Biochemist: The target is the RRM domain of eukaryotic translation initiation factor 3 subunit B from Aspergillus niger: TFVVIDGLPVVPEESRQKLIKFLLRKLNTVGHTSEDAVFMPLNDKNMSEGFAFVEYETPEQAIAAVKQLHGVPLDKKHTLAVNKLMD

The starting nanobody, numbered sequentially, is: QVQLVESGGGLVQAGGSLRLSCAASGFTISTPLVAWYRQAPGKEREWVAAILTANGITKYADSVKGRFTISRDNAKNTVYLQMNSLKPEDTAVYYCYVRRGRQYWGQGTQVTVSA

Predicted starting complex, target first:
């Protein structure tokens, strides 16, 4: 089950893994997930696009992620926007 | 066995259109993340578009926004990439990518855009 996370900073390739690790610290408060579950692609300029898709094992974990993480600040300029899964 | 088969590539003049198909077998496409990547000669594989097939949420690379549309037909177990207003820089091998616990890649289909 996937959620989409918007509101992420646009980062170069060198910083992508670090951003994923920061994101995982928050994601793991609501369910067990790993770097392999995060889809944060780089564009043709080797920059992220300000979003990630994250796979949770269960729909309940994905619902909890939306409920607990939407609107949570990542830093001074960035706030997580976590979108609900379709039923 | 799980298979992804791309089709719809070919030679097209600049300004033209093509629709690529990614047909899945061995699993139901209605729940995974599906993406298109492309690789031009001498370049690394780059992301083009993605769709969450269950709810139809889509994302696009800036270089293709407004020109390419990713869509799905869950009844046909297929994801499409509609490519309009093609440019020579869109020339590449296009790969279908599926994530459903594991990562799966298709064999690729060649798209060539002539000036």
């Amino acid at each position: 089950t996937f959620v989409v996370i918007d509101g992420l900073p646009v980062v170069p390739e060198e910083s992508r893994q670090k951003l994923i690790k920061f994101l995982l610290r928050k994601l793991n408060t609501v369910g067990h997930t790993s770097e392999d579950a995060v889809f944060m692609p780089l564009n043709d300029k080797n920059m992220s696009e300000g979003f990630a898709f994250v796979e949770y094992e269960t729909p309940e974990q994905a619902i909890a992620a939306v409920k607990q993480l939407h609107g949570v600040p990542l830093d001074k300029k960035h706030t997580l926007a976590v979108n609900k899964l379709m039923d | 066995q799980v298979q992804l088969v791309e089709s719809g590539g070919g030679l097209v003049q600049a300004g033209g259109s093509l629709r690529l198909s990614c047909a899945a077998s061995g699993f139901t496409i209605s729940t995974p993340l599906v993406a298109w990547y492309r690789q031009a000669p001498g370049k690394e594989r780059e992301w083009v578009a993605a769709i969450l097939t269950a709810n139809g949420i889509t994302k696009y690379a800036d270089s293709v926004k407004g020109r390419f549309t990713i869509s799905r037909d869950n009844a046909k177990n297929t994801v499409y990439l509609q490519m309009n207003s093609l440019k020579p820089e869109d020339t590449a091998v296009y790969y279908c990518y599926v994530r459903r616990g594991r990562q799966y890649w298709g064999q690729g289909t060649q798209v060539t855009v002539s000036a």

Structural biologist: All structures and changes in binding here are computed, not measured.

Biochemist: Would the binder bind better or worse after mutating Ile57 to Val in CDR2 and Arg99 to Leu in CDR3?

Structural biologist: Neither; predicted binding is similar, so the start remains the running best. The shorter Val57 loses the target's Phe53. Leu99 keeps target Phe2 and trades a hydrogen bond to the Asp36 backbone for contact with Ala37.

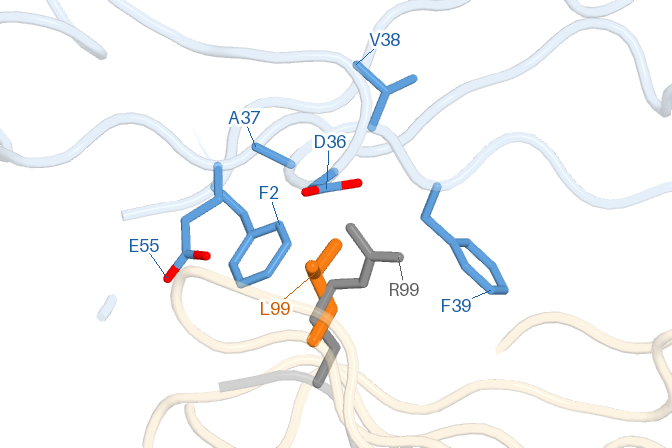
Arg99 to Leu near Phe2, Asp36 and Ala37, with the old side chain gray, the new one orange and target residues blue. The close-ups each come from a single predicted structure, whose polar contacts are dashed; the text counts only contacts that most of the models share.

Biochemist: Is Ile57 to Tyr, with Gly101 to Phe in CDR3, an improvement or a regression?

Structural biologist: A predicted improvement, and the new running best. Isoleucine reached only the target's Phe53, whereas tyrosine also covers Val4 and Leu85. Phe101 finds no stable partner, so the broader hydrophobic contact at 57 is the likelier cause, though the mutations aren't separated.

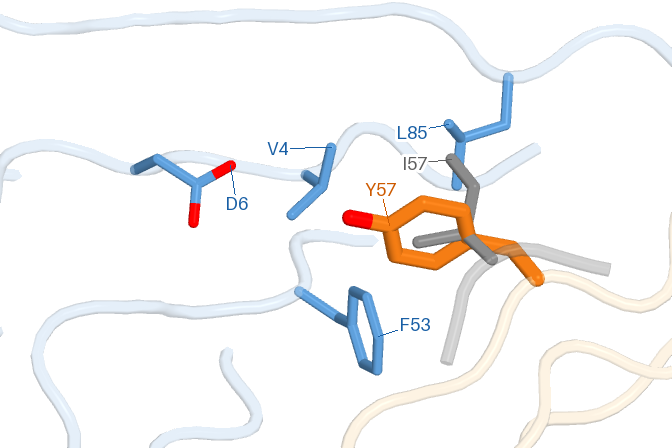
Ile57 to Tyr beside target Val4, Phe53 and Leu85.

Biochemist: How do Leu52 to Thr, in CDR2, and Tyr57 to Trp affect the favourability of binding?

Structural biologist: It drops sharply in the prediction, leaving no reliable pose. Leu52 lay against the target's Phe2 and Phe53. Threonine may be too polar there, or tryptophan too bulky at 57.

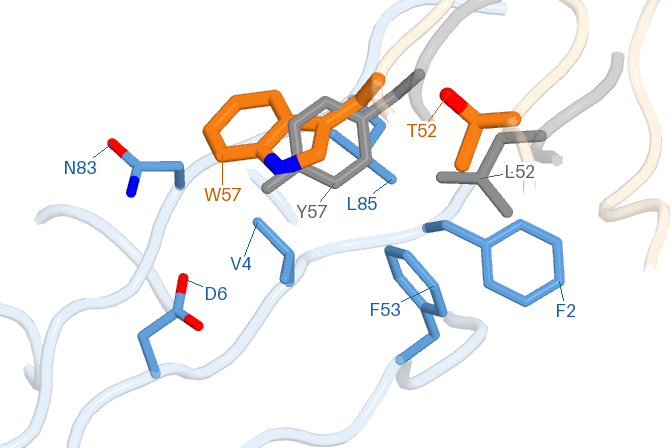
Leu52 to Thr and Tyr57 to Trp near target Phe2, Val4, Phe53 and Leu85.

Biochemist: Characterise the outcome of Thr31 to Ser in CDR1 with Thr53 to Pro in CDR2.

Structural biologist: Essentially unchanged predicted binding, so neither is kept. Either residue at 31 only grazes the target's Phe2, and binder position 53 makes no lasting contact.

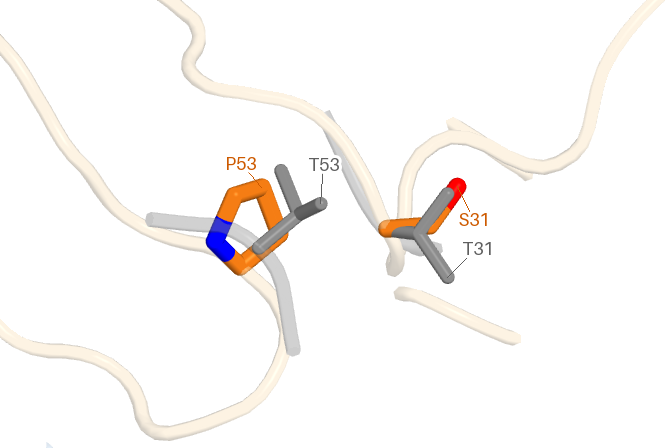
Thr31 to Ser and Thr53 to Pro, with no target residue close enough to draw.

Biochemist: I need a binder at least as good as the running best. Does Leu33 to Arg, in CDR1, with Tyr57 to Thr clear that bar?

Structural biologist: No, it is predicted to fall far short, with no dependable pose. Leu33 sat against the target's Phe2, Phe39 and Phe53. Burying a charge there is probably costly, and threonine lacks tyrosine's reach.

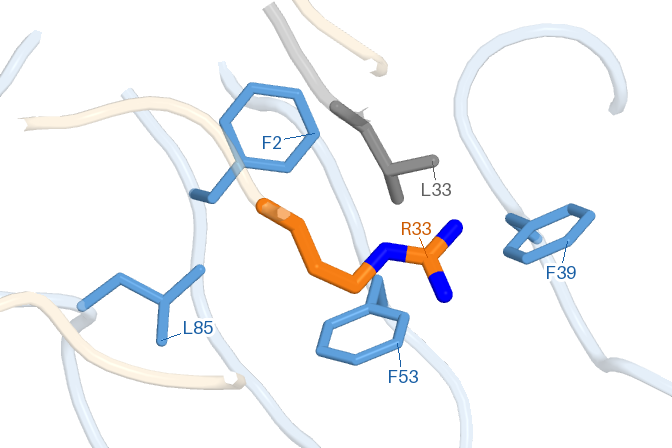
Leu33 to Arg among target Phe2, Phe39 and Phe53.

Biochemist: Could Arg99 to Phe boost affinity?

Structural biologist: No, predicted binding stays level, and it isn't adopted. The ring touches target Phe2 and Asp36 through Phe39, but arginine's hydrogen bond to Asp36 goes, as does binder Ala50's contact with Phe39. Gains and losses may cancel.

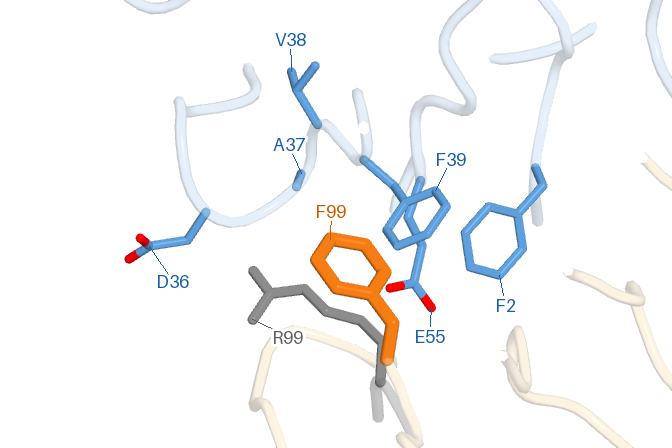
Arg99 to Phe near target Phe2 and Asp36 through Phe39.

Biochemist: Is binding better or worse after Ala54 to Ser, in CDR2, and Tyr57 to Trp?

Structural biologist: Much worse, the prediction says, with no convincing pose. Ala54 only brushed the target's Asp87. Both variants carrying Trp57 fare badly, which casts suspicion on its bulk, although it never appears alone.

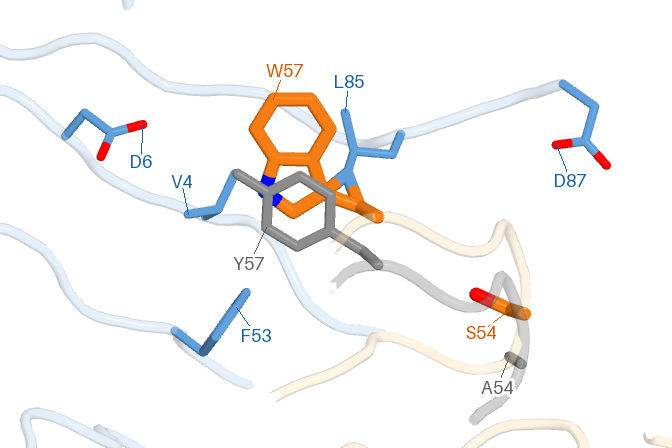
Ala54 to Ser and Tyr57 to Trp near target Phe53, Leu85 and Asp87.

Biochemist: Is Ala35 to Ser in CDR1, with Tyr97 to Glu in CDR3, an advance or a regression?

Structural biologist: A predicted regression. Tyr97 rested on the target's Phe39, which glutamate hardly reaches, and position 35 only skims it either way. Binder Leu52 also loses target Phe53. Polar groups seem poor partners for this aromatic surface.

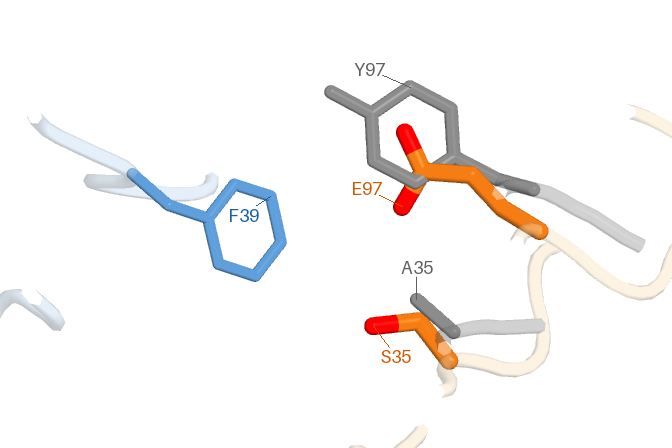
Ala35 to Ser and Tyr97 to Glu beside target Phe39.

Biochemist: What do Leu33 to Phe and Leu52 to Phe do to the favourability of binding?

Structural biologist: Computed favourability plunges, and no pose is trustworthy. Both leucines contacted the target's Phe2 and Phe53, so two added rings may overcrowd that space.

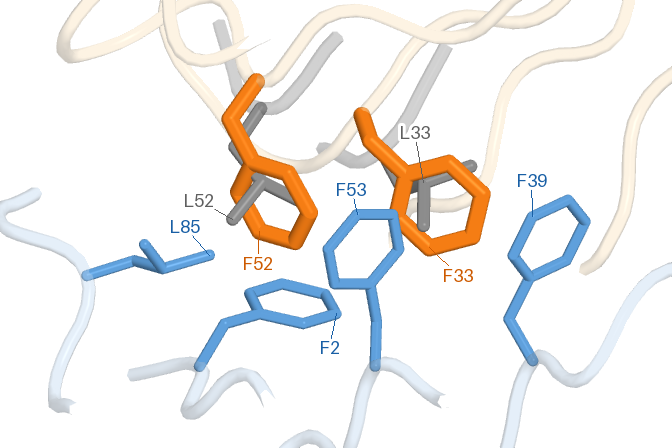
Leu33 to Phe and Leu52 to Phe near target Phe2, Phe39 and Phe53.

Biochemist: Characterise the outcome of Leu52 to Val with Arg99 to Phe.

Structural biologist: Improved predicted binding; this becomes the running best. Val52 keeps the target's Phe2 and Phe53 and adds Leu85. Phe99 covers Phe2 and Ala37 through Phe39, while binder Arg100 takes over Asp36 with a salt bridge and a hydrogen bond. Phe99 alone was neutral, so valine or the combination appears responsible.

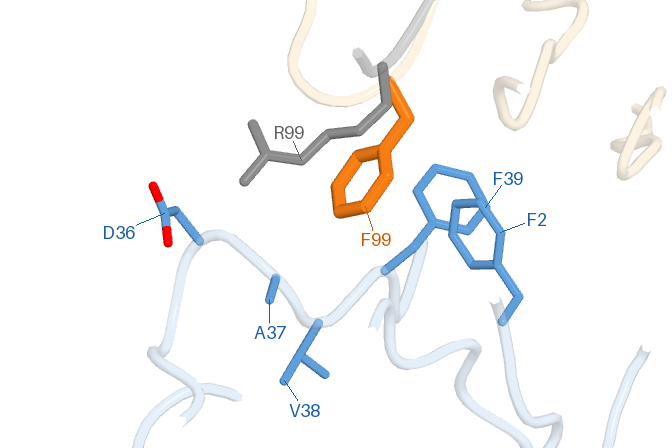
Arg99 to Phe alongside target Phe2, Ala37, Val38 and Phe39.

Biochemist: Does Leu33 to Ile at least match the running best?

Structural biologist: No, it falls short in the prediction. Isoleucine touches the same three target phenylalanines, but binder Val52 loses Phe2 and Arg100 loses its hydrogen bond to Asp36. Branching nearer the backbone may disturb the surrounding fit.

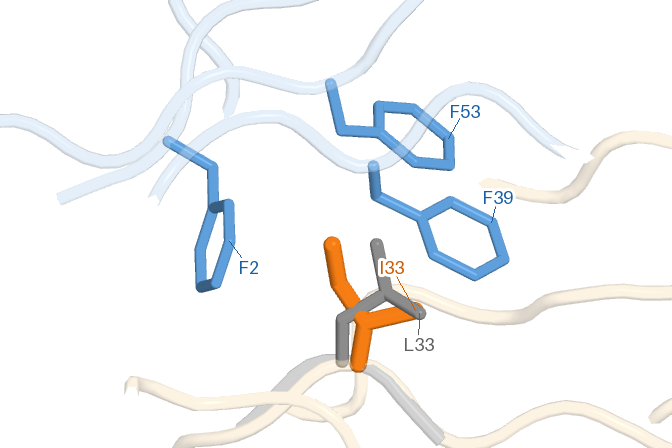
Leu33 to Ile among target Phe2, Phe39 and Phe53.

Biochemist: Could Val52 to Ile raise affinity?

Structural biologist: No, it is expected to stay level, so valine remains. Isoleucine retains the target's Phe2 and Phe53, and losing Leu85 apparently costs little.

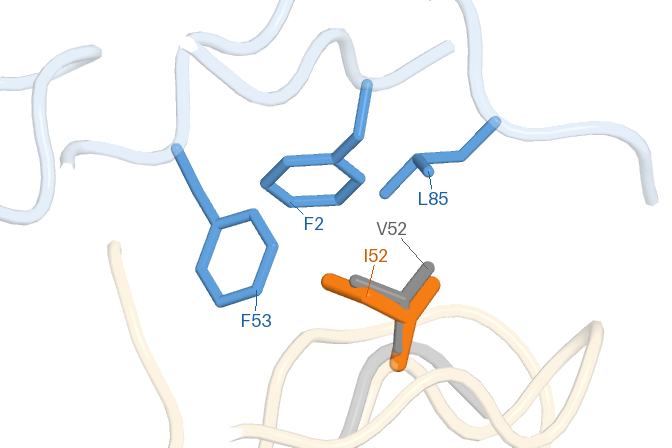
Val52 to Ile near target Phe2, Phe53 and Leu85.

Biochemist: Would binding be better or worse after Ala50 to Tyr, in CDR2, and Phe99 to Thr?

Structural biologist: Far worse, as modelled, with no credible pose. Ala50 already touched the target's Phe39, so tyrosine may not fit, while threonine gives up Phe99's broad nonpolar surface.

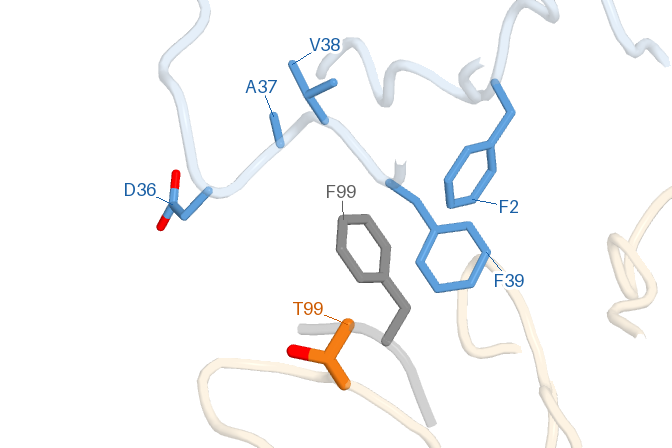
Phe99 to Thr, overlaid on the earlier design's pose, near target Phe2 and Ala37 through Phe39.

Biochemist: Is Asn55 to His, in CDR2, with Tyr57 to Asn an improvement or a regression?

Structural biologist: A computed regression. Asn55 touched the target's Met86, and histidine adds Leu85. But Asn57 keeps only Leu85, abandoning Val4 and Phe53, which plausibly matters more.

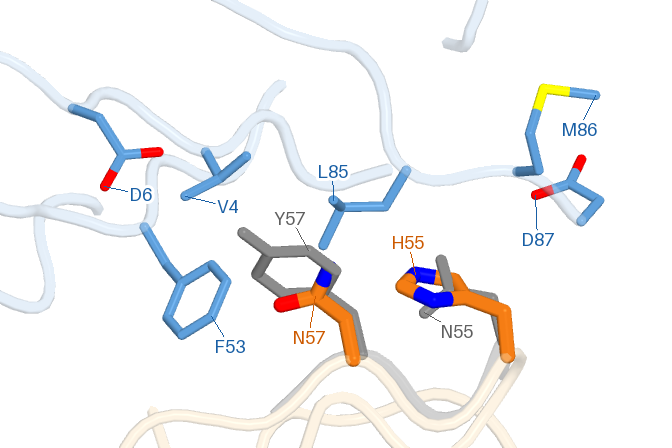
Asn55 to His and Tyr57 to Asn near target Val4, Phe53, Leu85 and Met86.

Biochemist: How do Asn55 to Trp and Phe99 to Trp affect the favourability of binding?

Structural biologist: It is predicted to go down. Trp55 spreads over the target's Leu85 through Asp87, and Trp99 adds Asp36, while binder Arg100 loses its bonds to that aspartate. Touching more residues need not mean fitting better.

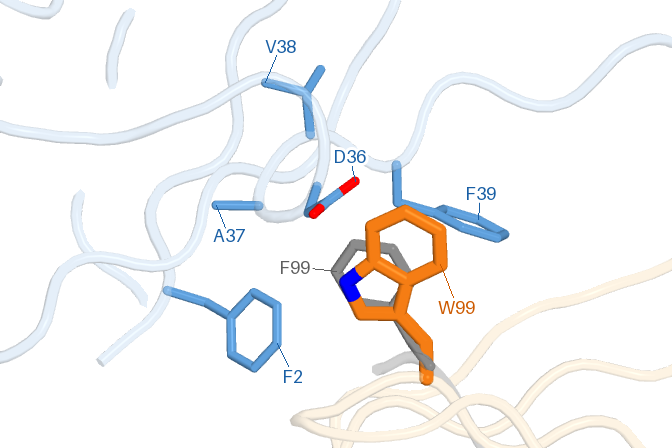
Phe99 to Trp beside target Phe2 and Asp36 through Phe39.

Biochemist: Characterise the outcome of Leu33 to Asp with Asn55 to Ile.

Structural biologist: Severely impaired predicted binding. Ile55 adds the target's Leu85, but Asp33 keeps only Phe2 of the three phenylalanines, and binder Phe99 slips off Ala37 and Val38. A carboxylate in this hydrophobic cluster is the likelier culprit.

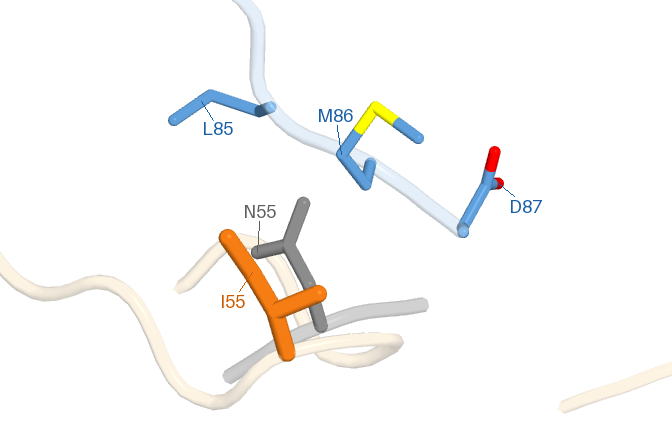
Asn55 to Ile near target Leu85, Met86 and Asp87.

Biochemist: Does Leu33 to Lys with Phe99 to His reach the level of the running best?

Structural biologist: No, the prediction puts it far below, without a reliable pose. Both mutations replace hydrophobic contacts on the target's Phe2 and Phe39 with charged or polar groups, which probably resist burial.

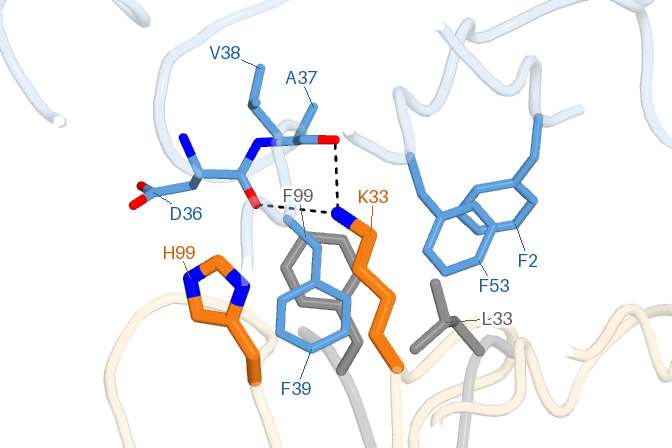
Leu33 to Lys and Phe99 to His near target Phe2, Phe39 and Phe53.

Biochemist: Could Tyr57 to Glu strengthen binding?

Structural biologist: No, it is predicted to weaken it. Glutamate still touches the target's Phe53 and Leu85 but loses Val4, and binder Arg100 leaves Asp36. The acid probably suits this nonpolar patch poorly, especially with target Asp6 nearby.

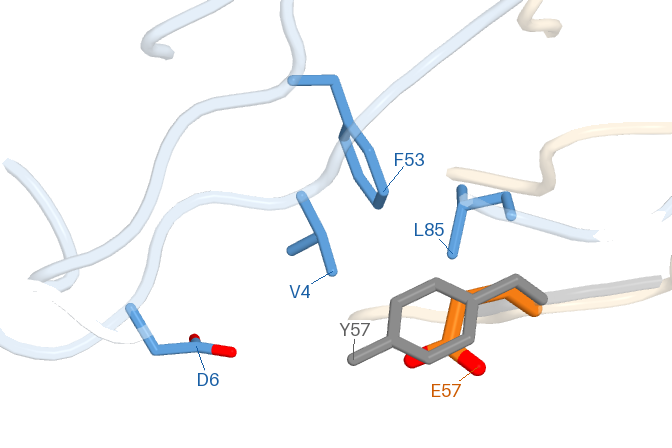
Tyr57 to Glu near target Val4, Asp6, Phe53 and Leu85.

Biochemist: Would the binder bind better or worse after Asn55 to Gly?

Structural biologist: Better, by prediction, so it is kept. Glycine scarcely meets the target's Met86, and binder Arg100 loses its bonds to Asp36, while Tyr97 regains Phe39 and Phe99 adds Asp36. The contacts don't clearly explain the gain; perhaps glycine eases the CDR2 turn.

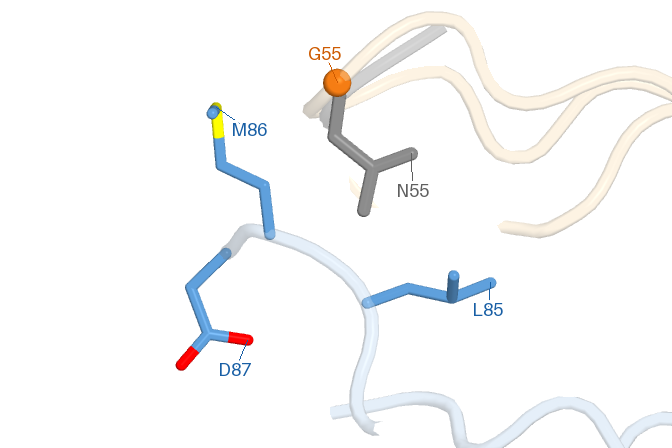
Asn55 to Gly near target Leu85, Met86 and Asp87.

Biochemist: Which design is best overall?

Structural biologist: The one carrying Val52, Gly55, Tyr57, Phe99 and Phe101. It is predicted to bind far better than the start, with moderate confidence in the interface: QVQLVESGGGLVQAGGSLRLSCAASGFTISTPLVAWYRQAPGKEREWVAAIVTAGGYTKYADSVKGRFTISRDNAKNTVYLQMNSLKPEDTAVYYCYVFRFRQYWGQGTQVTVSA

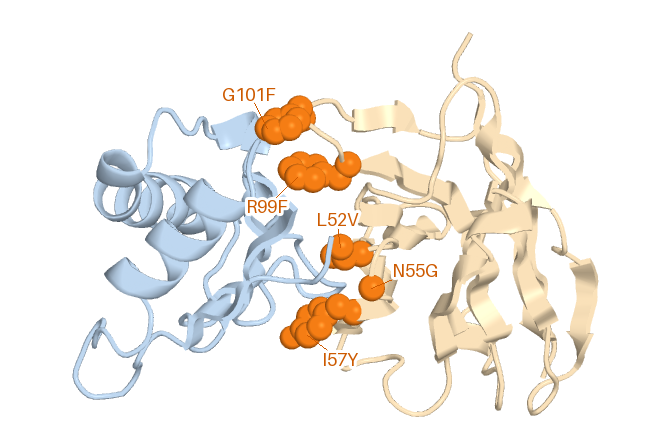
The final complex, with the target pale blue, the binder pale orange and side chains that differ from the start as orange spheres.

Biochemist: What does this target want from a binder?

Structural biologist: The predictions favor well-fitted hydrophobic cover for its Phe2, Phe39 and Phe53. On the binder, that means leucine at 33, valine or isoleucine at 52, and tyrosine at 57, reaching target Val4 and Leu85. Phenylalanine at 99 works alongside Val52, and glycine is preferred at 55. Binder Ala50 and Tyr97 rest on Phe39, while the unvaried Trp47 lies against target Pro41 and Phe51, and Lys59 pairs with Asp6. The Arg100 salt bridge appears dispensable.

The predictions argue against charge or even isoleucine at 33, and against glutamate at 57. With less certainty, since these mutations came in pairs, they also disfavor polar replacements at 57, 97 and 99, and larger rings at 33, 50, 52, 55, 57 and 99.